The target is a DUF4440 domain-containing protein from Gammaproteobacteria.

Target sequence: MCALLLFYLLFVSGCAHEDAEVALRRQVQASIAALAEHDHSAFMDTVADDFVGPQGMDHHGASQMARLYLLRFRQIRLIAGPLDVAMADQRARVSFTAMLTGGQSGWLPDQAQAYRVDSSWRLVGEDWHMIALDWQPVAR

Starting minibinder sequence: SEEIEELLETFRKFMRLLNRFGPPSFEEIYELFIIFAKENGLEEELEEYGEEKTIEKLEKIEEELQ

All structures and binding changes described here are computational predictions, and none has been measured in the laboratory.

The likely effect of E39A is that binding becomes much weaker. Glu39, on the binder's second helix, packs against the target's Arg67 and forms a salt bridge with it. Alanine is short and uncharged and keeps no steady target contact, which suggests that the charge pair matters. The starting design remains the template, the best design so far, on which each new variant is built.

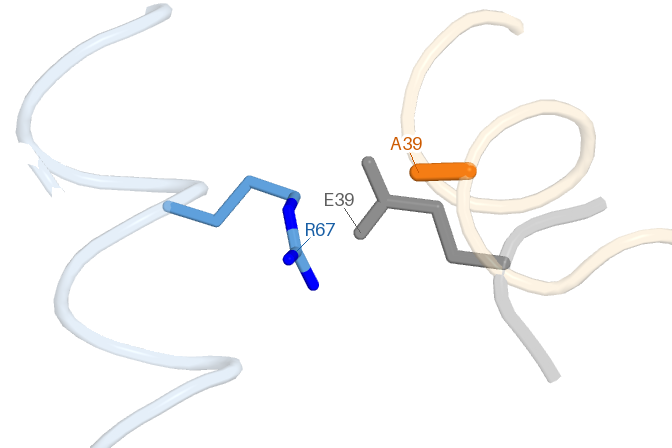
E39A beside target Arg67, with the old side chain in gray, the new one in orange and target residues in blue. Each close-up shows one of several predicted models, with close polar atoms joined by dashes; the text counts only contacts that most of the models share.

For the L17Y variant, the predicted result is a large loss of binding relative to the template. Leu17, on the first helix, packs against target Pro54, Gln55, Met65 and Trp135. Tyrosine reaches Met57 and hydrogen-bonds to the Pro54 backbone, but gives up Trp135. Elsewhere, binder Phe14 loses Met57 and binder Pro24 loses Arg72. The ring may fit this site less well than leucine, and the mutation is discarded.

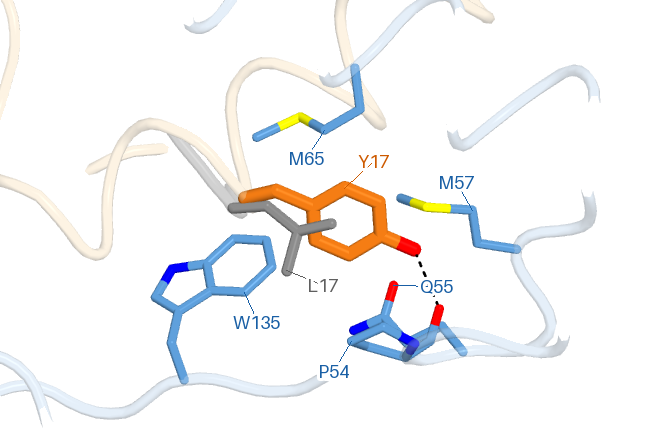
L17Y with target Pro54, Gln55, Met57, Met65 and Trp135.

Together, E28D and E39D are predicted to be roughly neutral for binding. Binder Glu28 only grazes target Arg72 and Trp107, and aspartate there makes no steady contact. Asp39 preserves both the packing and the salt bridge with Arg67, while binder Glu31 gains a salt bridge to target Arg74. Set beside E39A, this suggests that charge matters more than length at position 39. The template is unchanged.

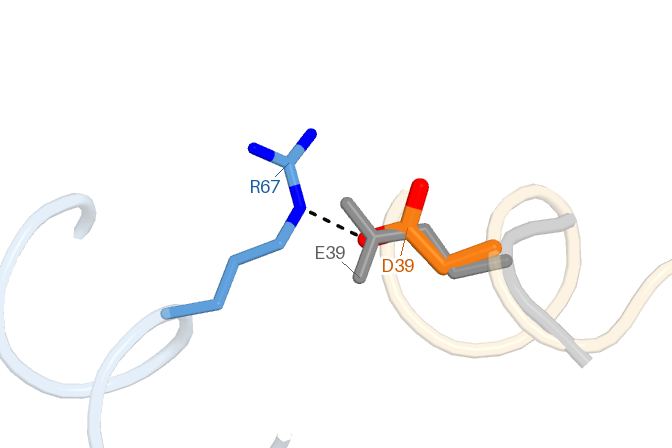
E39D beside target Arg67.

The modelled outcome of L17I with L18I is a large loss in engagement of the target. Ile17 touches the same residues as leucine. Ile18 keeps Met65 and the backbone hydrogen bond to Arg72, but trades packing on Tyr69 for Leu68 and Arg72. These modest changes do not explain so large a loss. Branching close to the backbone may suit the first helix poorly, though neither mutation can be blamed alone, and both are dropped.

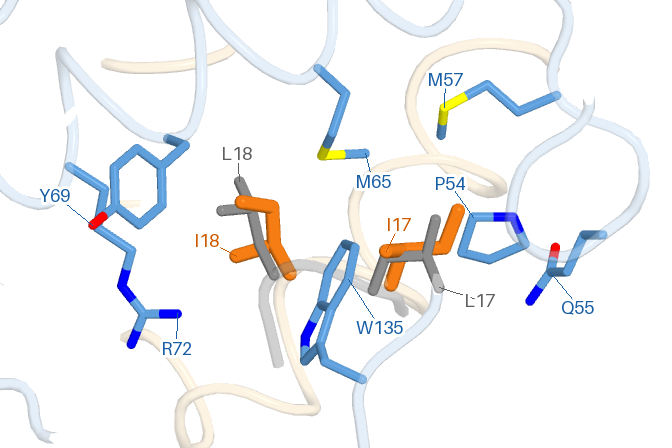
L17I and L18I with target Pro54, Gln55, Met57, Met65, Tyr69, Arg72 and Trp135.

With R20M and P24E, the predicted association with the target deteriorates sharply. Binder Arg20 forms a salt bridge with Asp134, hydrogen-bonds to the Trp135 backbone and packs on Trp135 and Pro137. Methionine cannot reproduce these polar interactions and touches only Tyr115. Binder Leu17 also loses Pro54, and binder Phe21 loses Tyr69. In the binder's loop, Glu24 adds a salt bridge to Arg72, yet the pair is rejected. Removing the arginine is a plausible cause, although this variant does not isolate it.

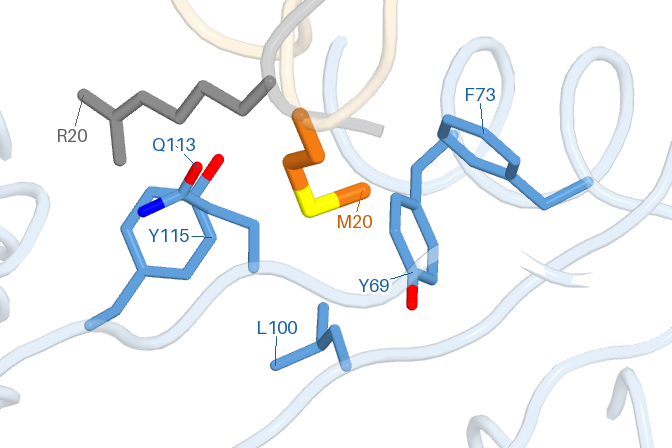
R20M with target Tyr69, Phe73, Leu100, Gln113 and Tyr115, the old binder laid onto the new pose.

With L17M in place, the binder is predicted to fall far short of the template. Methionine keeps Pro54, Met65 and Trp135 but exchanges Gln55 for Met57, and packing on target Arg72 passes from binder Pro24 to Leu18. Since the residue is still hydrophobic, the result hints that this site is sensitive to shape, although the contacts alone do not account for the size of the loss. Leu17 stays.

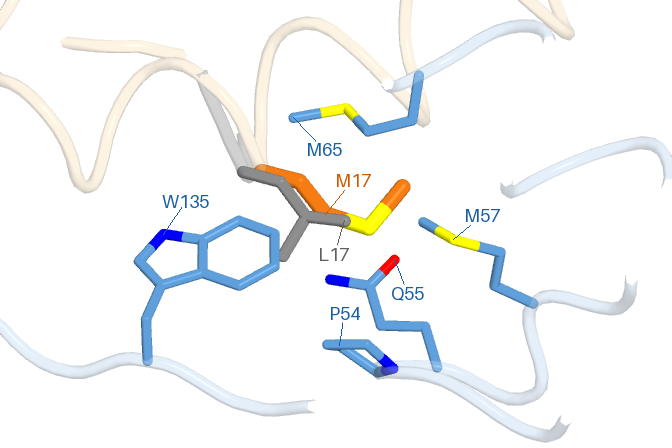
L17M with target Pro54, Gln55, Met57, Met65 and Trp135.

The likely effect of P24M is that binding gets stronger. Like proline, methionine at this loop position packs on target Arg72. The new contacts arise nearby, where binder Leu18 also packs on Arg72 and the backbone of binder Phe21 hydrogen-bonds to target Tyr115. Replacing the rigid proline may let the loop and the end of the first helix settle more closely against the target. This variant becomes the template.

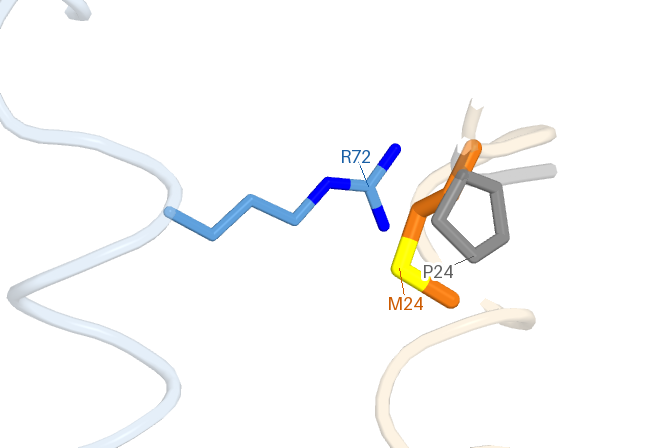
P24M beside target Arg72.

For the F14G variant, the computed result is a loss of binding relative to the new template. Phe14, on the first helix, covers target Met57, Gly61, Gln64, Met65 and Leu68, whereas glycine merely brushes Met65 and Leu68. Binder Thr10 now packs on Gln64, and binder Phe11 and Leu18 on Leu68, which binder Leu32 loses. These neighbors apparently cannot replace the ring, and glycine also tends to destabilize helices. The mutation is not kept.

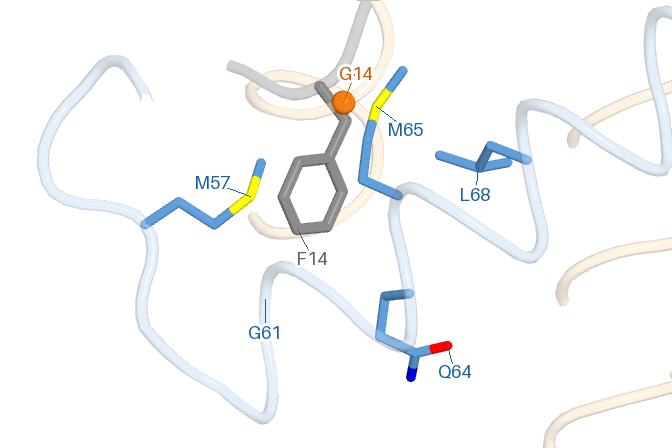
F14G with target Met57, Gly61, Gln64, Met65 and Leu68.

The combination of F14W and L32I is predicted to be favorable for binding. Trp14 covers much the same patch as phenylalanine, losing Met65 but adding a hydrogen bond to Gln64, as its indole NH allows. On the second helix, Ile32 keeps Leu71 and exchanges Leu68 for Arg72. Binder Phe11 and Leu18 pick up Leu68, and binder Lys13 packs on Gln55, while the hydrogen bonds from binder Phe21 to Tyr115 and binder Asn40 to Gln64 disappear. A benefit from the larger ring would agree with the glycine result, but the credit cannot be divided. Both mutations join P24M in the template.

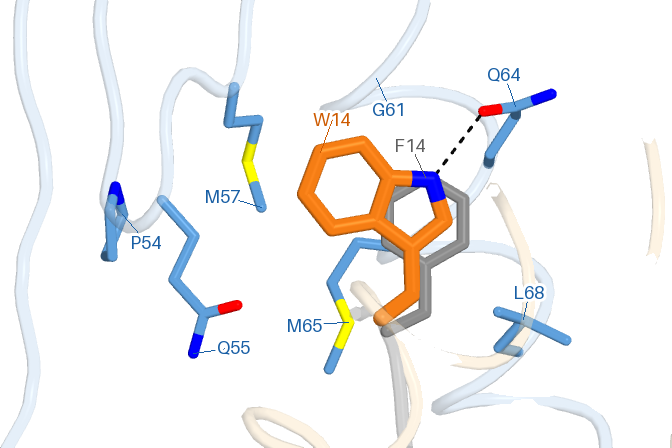
F14W with target Pro54, Gln55, Met57, Gly61, Gln64, Met65 and Leu68.

The modelled outcome of E31R is essentially no change in engagement of the target. In the template, Glu31 on the second helix has no steady target contact, and arginine only just reaches target Leu71. The position seems peripheral enough to tolerate a reversal of charge. The template keeps its glutamate.

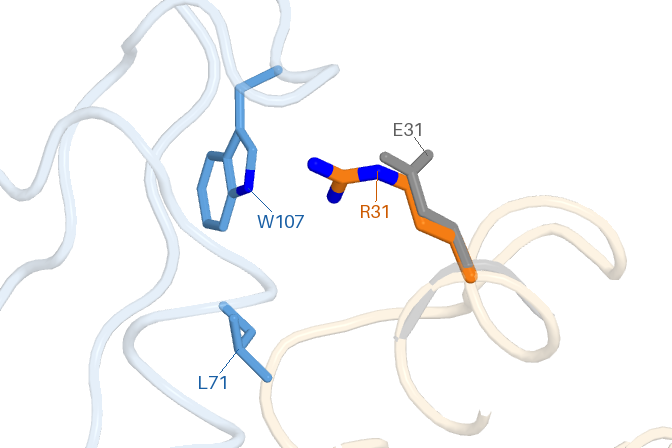
E31R with target Leu71 and Trp107.

With L18K, the predicted association with the target deteriorates greatly. Binder Leu18 packs among Met65, Leu68, Tyr69 and Arg72, and its backbone hydrogen-bonds to Arg72. Lysine abandons this site for a salt bridge with Asp134 and packing on Gln136. Binder Phe21 loses Leu100, Tyr115 and Trp135, despite new contacts from binder Trp14 and Phe21 to Met65 and from binder Lys13 to the Gln55 backbone. A charge in this largely nonpolar site probably forces the binder into a different position. Leu18 is retained.

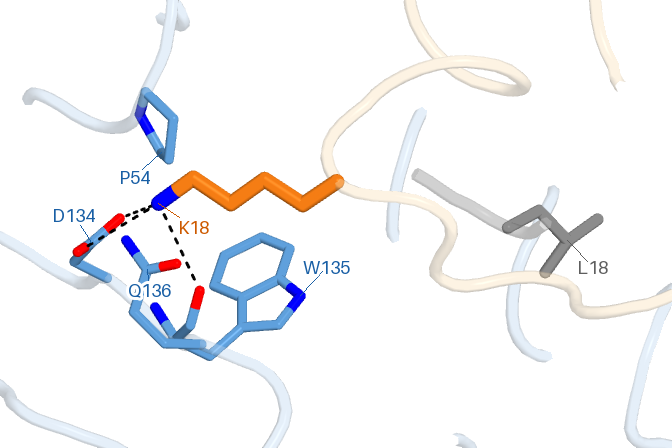
L18K with target Pro54, Asp134, Trp135 and Gln136, the old binder laid onto the new pose.

With F36H in place, the binder is predicted to roughly match the template. Histidine packs on target Gln64 and Leu68 just as phenylalanine does from the second helix, and binder Arg16 gains a hydrogen bond to Gln55. A smaller, more polar ring seems adequate for this partly polar surface. With no clear gain, the mutation is not carried forward.

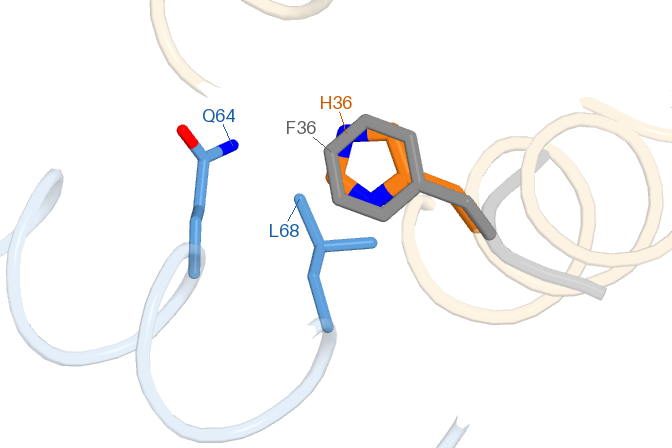
F36H with target Gln64 and Leu68.

The likely effect of R20W is that binding becomes far weaker. Tryptophan keeps the template's hydrogen bond between the backbone at position 20 and target Tyr115, and it packs on Pro137. However, the salt bridge to Asp134 is lost, along with both the hydrogen bond and the packing to Trp135. This single mutation shows the predicted importance of Arg20, and suggests that bulk cannot replace its charge and hydrogen bonding. The arginine stays.

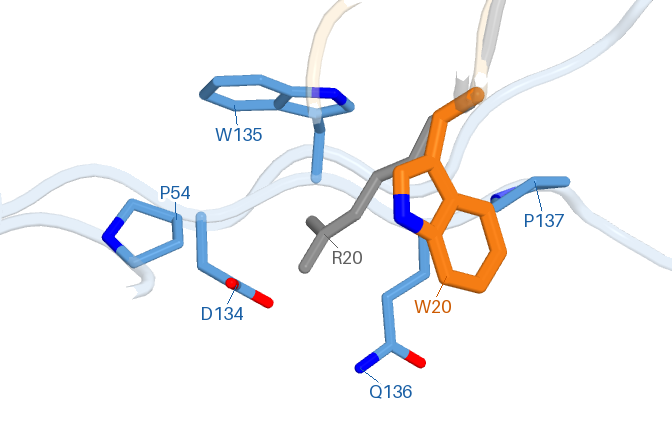
R20W with target Pro54, Asp134, Trp135, Gln136 and Pro137.

For the variant carrying R20I and I35V, the computed result is a large loss of binding relative to the template. Ile20 packs on target Phe73 and Tyr115 and keeps the backbone hydrogen bond, but leaves Asp134 and Trp135. Val35, on the second helix, still touches Leu71. Binder Leu17 loses Gln55 and Trp135, and binder Leu18 its hydrogen bond to Arg72, while binder Trp14, Met15 and Asn40 gain contacts with Met65, Leu68 and Gln64, respectively. Given R20W, position 20 is the likelier cause. Neither mutation is kept.

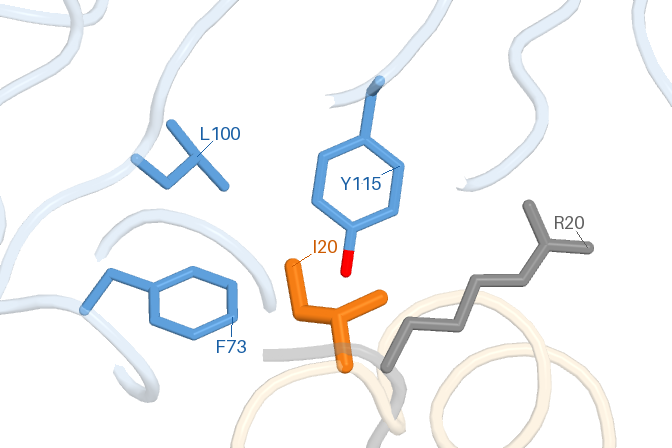
R20I with target Phe73, Leu100 and Tyr115, the old binder laid onto the new pose.

I35F is predicted to be about neutral for binding. Phenylalanine extends the packing from target Leu71 to Arg67 and Leu68, and binder Arg16 hydrogen-bonds to Gln55. Meanwhile, binder Ile32 shifts from Arg72 to Leu68, binder Phe11 loses Leu68 and binder Leu18 loses Tyr69. The larger side chain appears to redistribute the packing without improving it, so the template keeps Ile35.

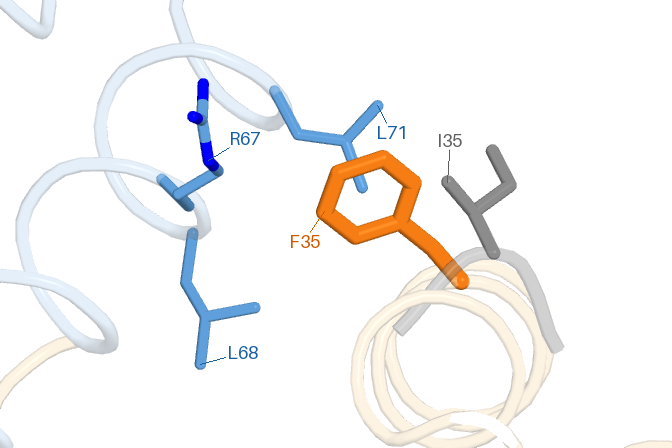
I35F with target Arg67, Leu68 and Leu71.

The modelled outcome of F21I with G22V is a large loss in engagement of the target. Phe21, at the end of the first helix, sits among target Tyr69, Phe73, Leu100, Tyr115 and Trp135. Isoleucine loses Tyr69 but keeps the others and adds a backbone hydrogen bond to Tyr115. Val22 packs on Arg72 and Phe73, and binder Glu28 gains a salt bridge to Arg72, but the backbone hydrogen bonds from binder positions 18 and 22 to Arg72 are lost. Poorer filling of the aromatic pocket, a loop that needs glycine's flexibility, or both could be responsible. The pair is discarded.

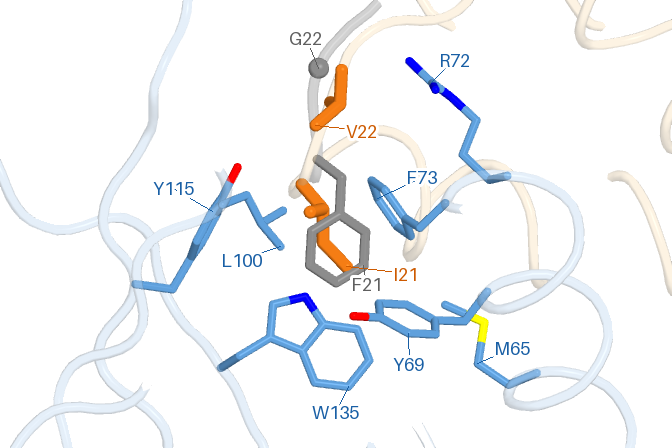
F21I and G22V with target Met65, Tyr69, Arg72, Phe73, Leu100, Tyr115 and Trp135.

The best design overall carries F14W, P24M and L32I. It is predicted to bind far better than the starting design, and its interface is modelled with confidence.

Final sequence: SEEIEELLETFRKWMRLLNRFGPMSFEEIYEIFIIFAKENGLEEELEEYGEEKTIEKLEKIEEELQ

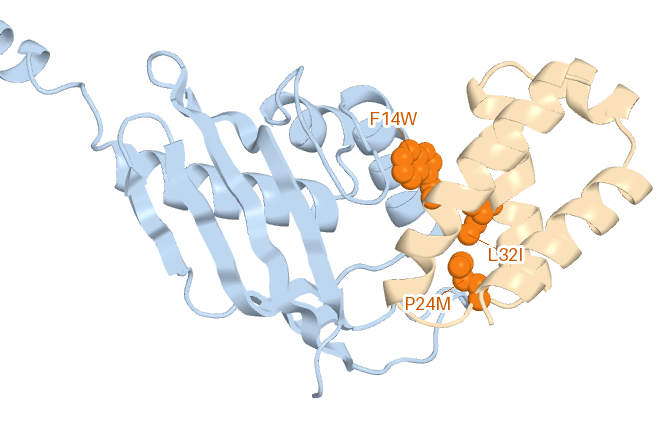
The final complex, with the target in pale blue, the binder in pale orange and the side chains that differ from the start as orange spheres.

The predictions favor a binder whose first helix presents a closely fitted hydrophobic face. Position 14 suits a large aromatic residue over target Met57, Gly61, Gln64 and Leu68, with tryptophan favored in combination with Ile32. Leucine is preferred at position 17, between Pro54, Met65 and Trp135, and at position 18, against Met65, Leu68 and Tyr69. Phe21 is best left in the target's aromatic pocket, although it is tested only together with Gly22. The loop is favored with methionine at position 24 and with backbone hydrogen bonds to Arg72 from binder residues 18, 22 and 23.

Charge matters to the predictions at binder position 20, where arginine engages Asp134 and the Trp135 backbone, and at position 39, where glutamate or aspartate faces Arg67. The rest of the second helix appears more forgiving, accepting arginine at 31, phenylalanine at 35 and histidine at 36 without clear gain. The predictions argue against removing either salt bridge, stripping the side chain from position 14, placing lysine at position 18, or assuming that another hydrophobic residue can stand in for Leu17.